The surface we are looking at is mostly helical, with a patch of nonpolar side chains among charged and polar ones. It belongs to a DUF7768 domain-containing protein from Bacteroidota, and a 73-residue minibinder covers it with two helices.

Here is the target, possibly just one domain of the protein: MKIVYIAHPISGDIAGNLEKIRQIVRKINLECADIVPFAPYWVDCHALDDTIPSERERGIKNDTEFFKRGVIDEVWLFGDRISFGMQCEIEMAVSLGISVVNHQNNEDKAS

And here is the starting binder: MNKYERELAYLGRKLFEAYRELREAQAAGQSRKMVKFLRAVLRPILRIYEEHARDHGLPVHPGVPEVRAEAAQ

Predicted starting complex, target first:
Amino acid sequence: MKIVYIAHPISGDIAGNLEKIRQIVRKINLECADIVPFAPYWVDCHALDDTIPSERERGIKNDTEFFKRGVIDEVWLFGDRISFGMQCEIEMAVSLGISVVNHQNNEDKAS
Amino acid sequence: MNKYERELAYLGRKLFEAYRELREAQAAGQSRKMVKFLRAVLRPILRIYEEHARDHGLPVHPGVPEVRAEAAQ
């Protein structure tokens, strides 16, 4: 099975974005037998306050550790834009040779 | 020190930890992939630090221009 990091915007509408991520994770679990959907920041966003800078930084450090340990096989992009956080995740993935797959369906979206 | 200054000090420690890790990897001759990865990690930490300083009118640490230059590579 592949471990796939789910990249999605969070900022702006934290609760709305977390709900969209929940639906993506649910759909992958129900429809893709060989994919482990992995959104570790989803747990941190419920346990930590992303509006507090030190707690946001800690969430980033937690996620970075998973990239550093090489447990992520692919990154899949969702949502209606590429946020700054997603750009950083793309750069982390590319630097480590992790495949990035775009699932954003709008014709005018970048990559 | 008020809460915003304490927060900035904490964020500053995390920023310079990340910067030091990158510089140590460069000095040790670690792979180009690892150096690029550590630089990609540095960028969001720098953004959180600078955003907090700006939002509360706080001066950044004198070492930040050097960190910013490295993060931009």

Every structure is computed rather than measured, and every effect comes from comparing predicted interfaces. Edits always refer to the binder.

We begin with K36Q and A40I, on helix 2, and predicted binding is improved. The lysine only grazes the target's S95, whereas glutamine rests against it. Isoleucine keeps alanine's neighbors, the target's E91 and M92, but offers more nonpolar surface. Either edit could be helping, and both enter the current lead.

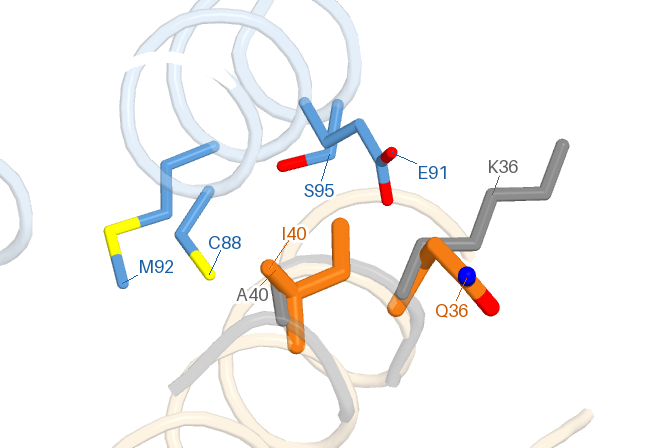
K36Q and A40I near target C88, E91, M92 and S95, with old side chains gray, new ones orange and target residues blue. Only one of the repeated predictions is pictured each time, with dashes for its possible hydrogen bonds; only those that persist from model to model count as bonds in the text.

For K14F, F37I, I45V and E51D, the predicted outcome against the current lead is a large loss. The binder cannot be placed reliably, so we know only the old contacts. K14 and I45 lie by the target's E57, E51 pairs with its R56, and F37 sits among its F67, K68, M92 and L96. No single edit can be blamed.

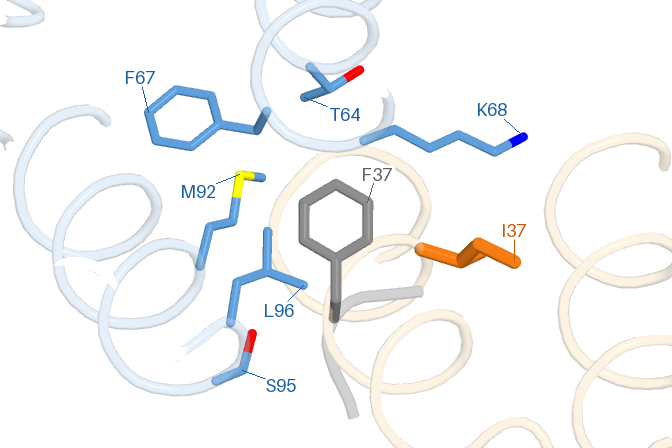
F37I, overlaid on the lead's pose, with target F67, K68, M92 and L96.

We try L11K on helix 1, and modelled binding drops sharply. Leucine lies against the target's P53 and E57. Lysine might have paired with that glutamate, but it finds no stable partner and the binder sits differently. This spot seems to favor nonpolar contact.

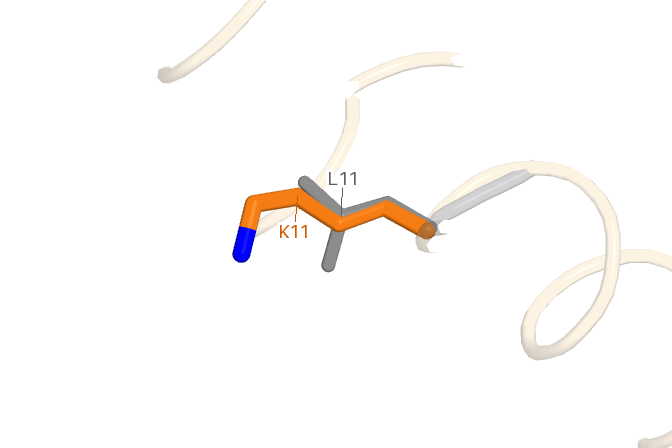
L11K, with the old binder laid onto the new pose and no target residue close enough to draw.

Next come E7K and Y10F, and predicted binding worsens greatly. Both original residues touch the target's S54, with E7 hydrogen bonding to its side chain and backbone. No dependable pose emerges. Lysine cannot accept hydrogen bonds as glutamate does, which may matter, though position 10 also loses its hydroxyl.

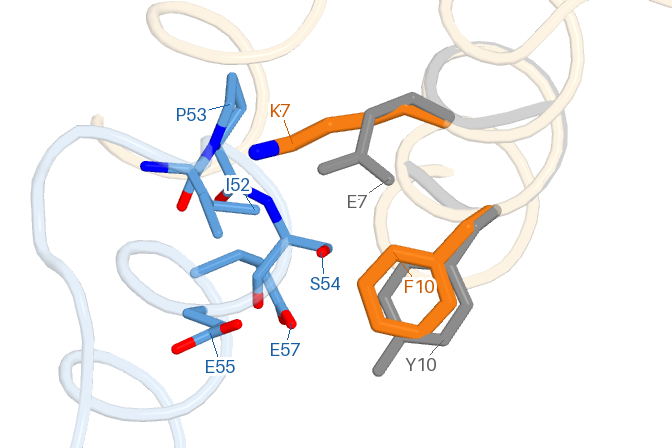
E7K and Y10F, overlaid on the lead's pose, with target P53, S54 and E57.

Under K33Y and F37H, predicted binding is severely impaired, and the binder's placement is uncertain. K33 only brushes the target's S95 and L96, while F37 is nestled in the nonpolar patch. The smaller, more polar histidine is the likelier cause, but this pair cannot establish that.

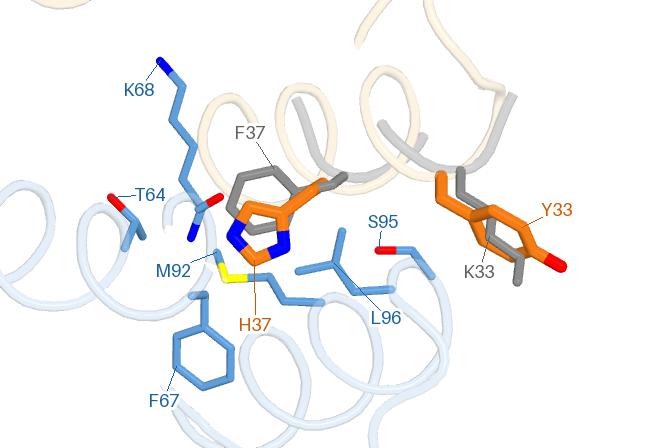
K33Y and F37H, overlaid on the lead's pose, with target F67, M92, S95 and L96.

With E7L and F37Y, the computed result is a heavy loss, without a trustworthy pose. Leucine's side chain cannot hydrogen bond to the target's S54, and tyrosine would bring a hydroxyl toward its F67, M92 and L96. Either could be costly.

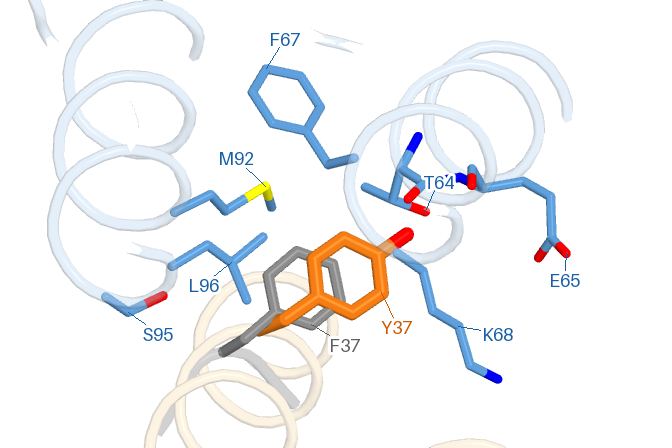
F37Y, overlaid on the lead's pose, with target F67, K68, M92 and L96.

We try V41Q on helix 2, and modelled binding rises. Valine touches the target's T64. Glutamine keeps that contact and reaches farther, hydrogen bonding to its K68. A neutral amide seems well suited to this polar rim, and Q41 joins the current lead.

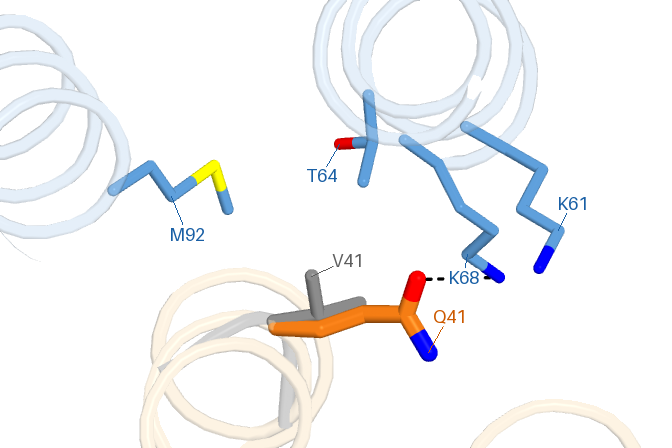
V41Q with target K61, T64, K68 and M92.

Now consider L38Q and Q41R: predicted binding holds. Position 38 skims the target's K68 either way. Arginine hydrogen bonds to the target's T64 and K61 backbone, touches M92 and forms a salt bridge with E65. But it replaces the hydrogen bond to K68 with a nearby like charge, and the binder's E21 loses its salt bridge to that lysine. These effects may cancel, and the current lead stays.

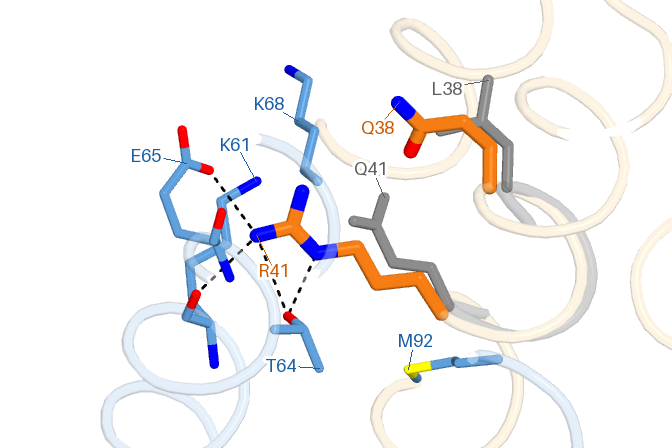
L38Q and Q41R with target K61, T64, E65 and K68.

Under K14A, I45T, I48L and H52Y, binding is predicted to improve. Alanine still touches the target's E57. Threonine keeps isoleucine's contact with that glutamate and adds a hydrogen bond, and the binder's Y10 now reaches it too. L48 retains the target's R56 and E57 but leaves P53, which Y52 touches as histidine did. Giving E57 a hydroxyl partner is a plausible explanation, but the edits share the credit. All four enter the current lead.

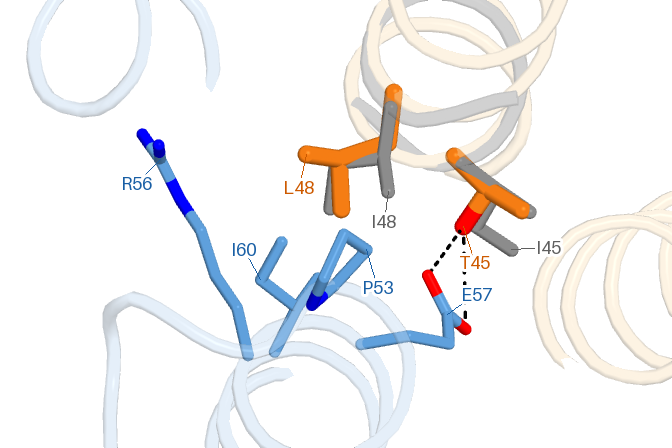
I45T and I48L with target P53, R56, E57 and I60.

For R54A, on helix 2, the predicted outcome is a wash. Neither arginine nor alanine makes lasting contact with the target, so there is little to gain or lose. We keep the current lead.

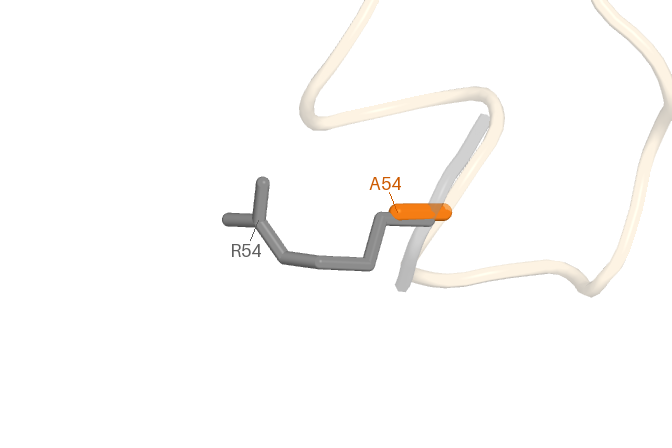
R54A, with no target residue close enough to draw.

We try E7Q, Y10K, L11Q and I40L, and modelled binding falls steeply, leaving no reliable pose. The helix 1 edits alter the residues covering the target's P53, S54 and E57, while I40L reshapes the side chain against its C88, E91 and M92. Making position 11 polar may contribute, as the lysine trial suggests.

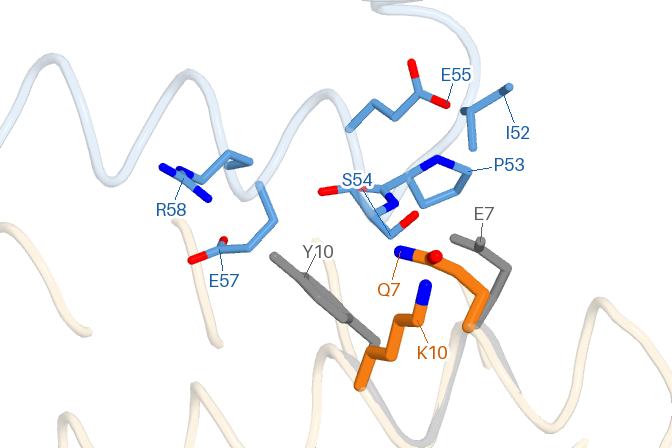
E7Q and Y10K, overlaid on the lead's pose, with target P53, S54 and E57.

That brings us to E7Q and E21M, where predicted binding worsens markedly. These helix 1 glutamates supply the hydrogen bonds to the target's S54 and the salt bridge to its K68. Neither replacement keeps a stable contact. The binder shifts, its I40 leaves the target's C88, and its Q41 lets go of K68. At least one glutamate appears important.

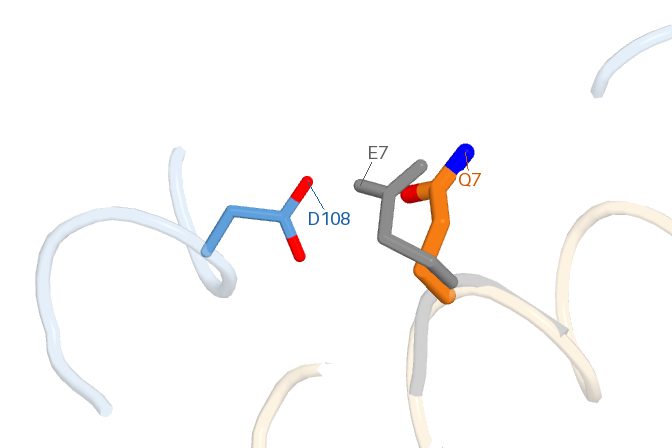
E7Q, with the old binder laid onto the new pose, and target D108.

Under R6A and A18D, both on helix 1, predicted binding is preserved. Position 6 has no regular target partner before or after. Where A18 also had none, aspartate forms a salt bridge with the target's K61 but sits near its negative E57. Attraction and repulsion may offset each other, and neither edit is kept.

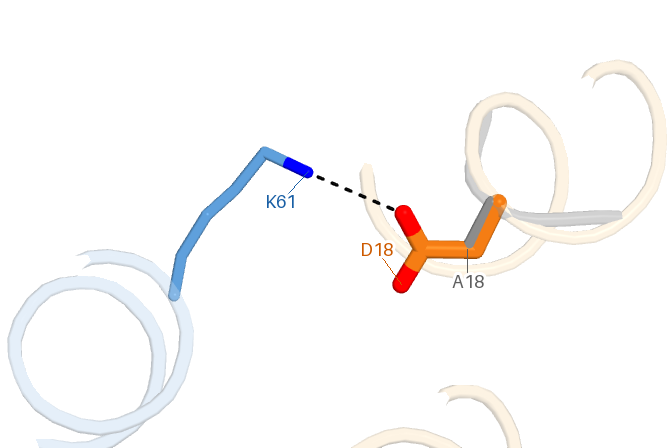
A18D with target K61.

For R6A with P65D, the computed outcome is essentially a tie with the current lead. Position 65 is on the binder's third helix, and neither site engages the target with either side chain. The current lead stands.

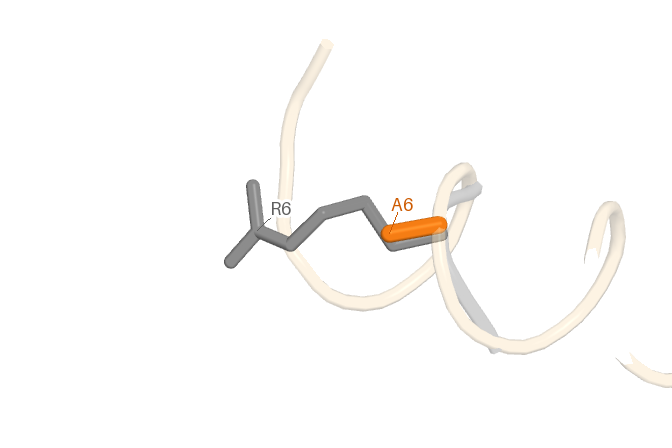
R6A, with no target residue close enough to draw.

We try F37Q, and modelled binding drops a long way. Phenylalanine spans the target's T64, F67, K68, M92 and L96, while glutamine retains only L96. The binder's Q36 also leaves the target's S95, and its Q41 touches K68 without hydrogen bonding. This single edit ties the loss to position 37, probably because an amide cannot cover the patch as a broad nonpolar ring does.

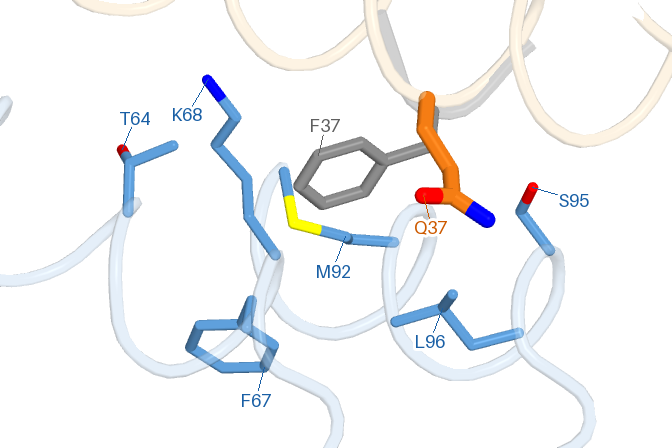
F37Q with target T64, F67, K68, M92 and L96.

Turning to L11W, F37D, Q41D and P44T, we find that predicted binding worsens drastically. Tryptophan keeps leucine's contacts with the target's P53 and E57. D37 touches only the target's K68, with which D41 forms a salt bridge. T44 trades proline's contacts with the target's I60 and C88 for a hydrogen bond to T64. The binder shifts and its E7 releases the target's S54. The new polar bonds apparently cannot make up for what is lost.

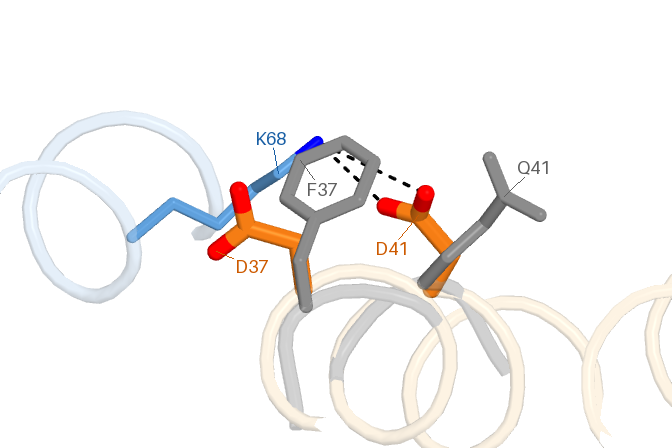
F37D and Q41D, with the old binder laid onto the new pose, and target K68.

Under L11E, predicted binding is badly impaired. Glutamate gives up leucine's contact with the target's P53 and lies against E57, a like charge. The binder's E7 and P44 also loosen from the target's S54 and C88, respectively. Repulsion may contribute, but lysine also fares poorly here, so losing the nonpolar side chain is the better common explanation.

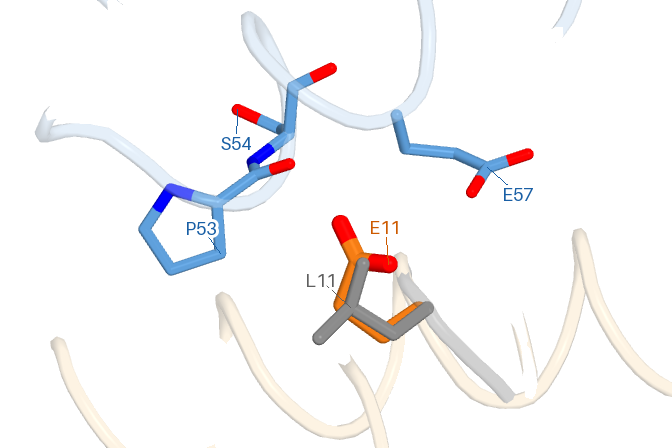
L11E with target P53, S54 and E57.

For I40L and R43M, the predicted outcome is a loss. Leucine keeps the target's E91 and M92 but misses C88. Methionine surrenders arginine's salt bridge to E91 and only grazes the target's F84 and C88. A new salt bridge between the binder's E17 and the target's K61 evidently does not compensate, and either edit could be responsible.

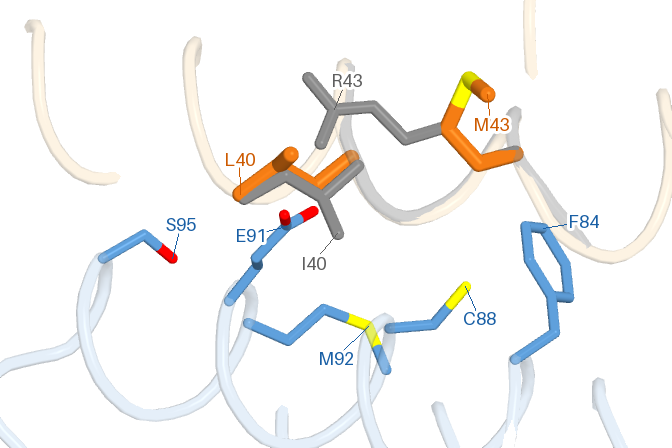
I40L and R43M with target F84, C88, E91 and M92.

We try E21M and L48T, and modelled binding drops substantially. Methionine only brushes the target's K68, where glutamate formed a salt bridge. The shorter threonine touches the target's P53 instead of R56 and E57. The binder's Y10 also loses E57, and its Q41 loses the hydrogen bond to K68. Both regions are disturbed, so the cause remains unresolved.

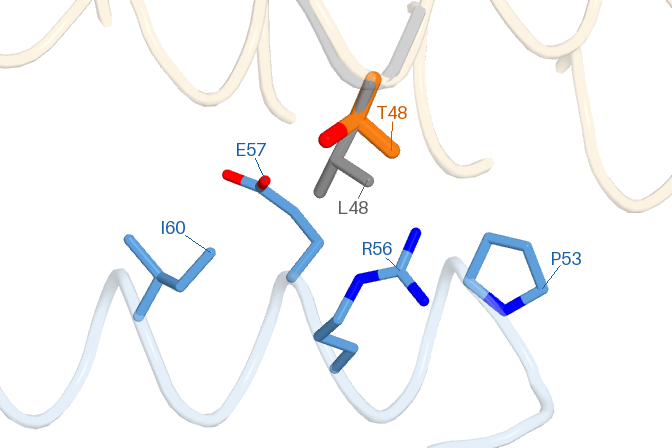
L48T with target P53, R56, E57 and I60.

The best design overall is therefore the current lead, carrying K14A, K36Q, A40I, V41Q, I45T, I48L and H52Y. It is predicted to bind far better than the start, with a confidently modelled interface.

Its sequence is: MNKYERELAYLGRALFEAYRELREAQAAGQSRKMVQFLRIQLRPTLRLYEEYARDHGLPVHPGVPEVRAEAAQ

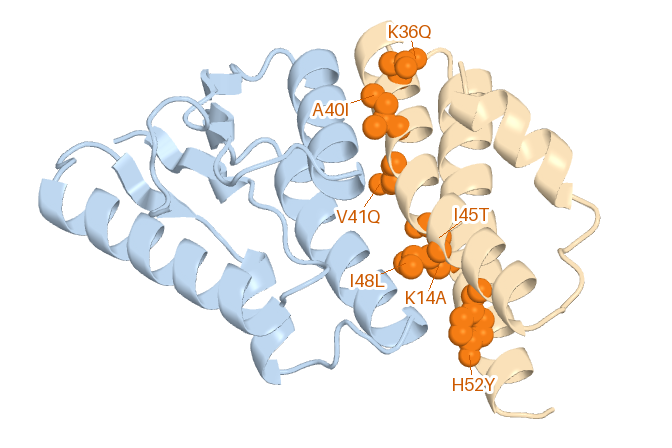
The final complex, with the target pale blue, the binder pale orange and side chains that differ from the start as orange spheres.

So what does this target want? The predictions favor two nonpolar anchors on the binder: F37 in the target's patch of F67, M92 and L96, and L11 against its P53 and E57. They also favor a neutral amide at binder position 41, reaching the target's K68. Single edits support each of these choices.

The remaining evidence comes from combined edits and is less certain. It favors binder E7 hydrogen bonding to the target's S54, with salt bridges from binder E21 to target K68 and from binder R43 to target E91. A small hydroxyl side chain at binder position 45 appears to suit the target's E57. The binder's I40, P44 and L48 supply nonpolar contact along helix 2, while Y10, A14, Q36 and Y52 fill out the interface.

The predictions argue against a charge at binder position 11, a polar replacement for F37, and giving up the established polar partners. New salt bridges beside a like charge bring no predicted net gain here, and neither do edits away from the interface.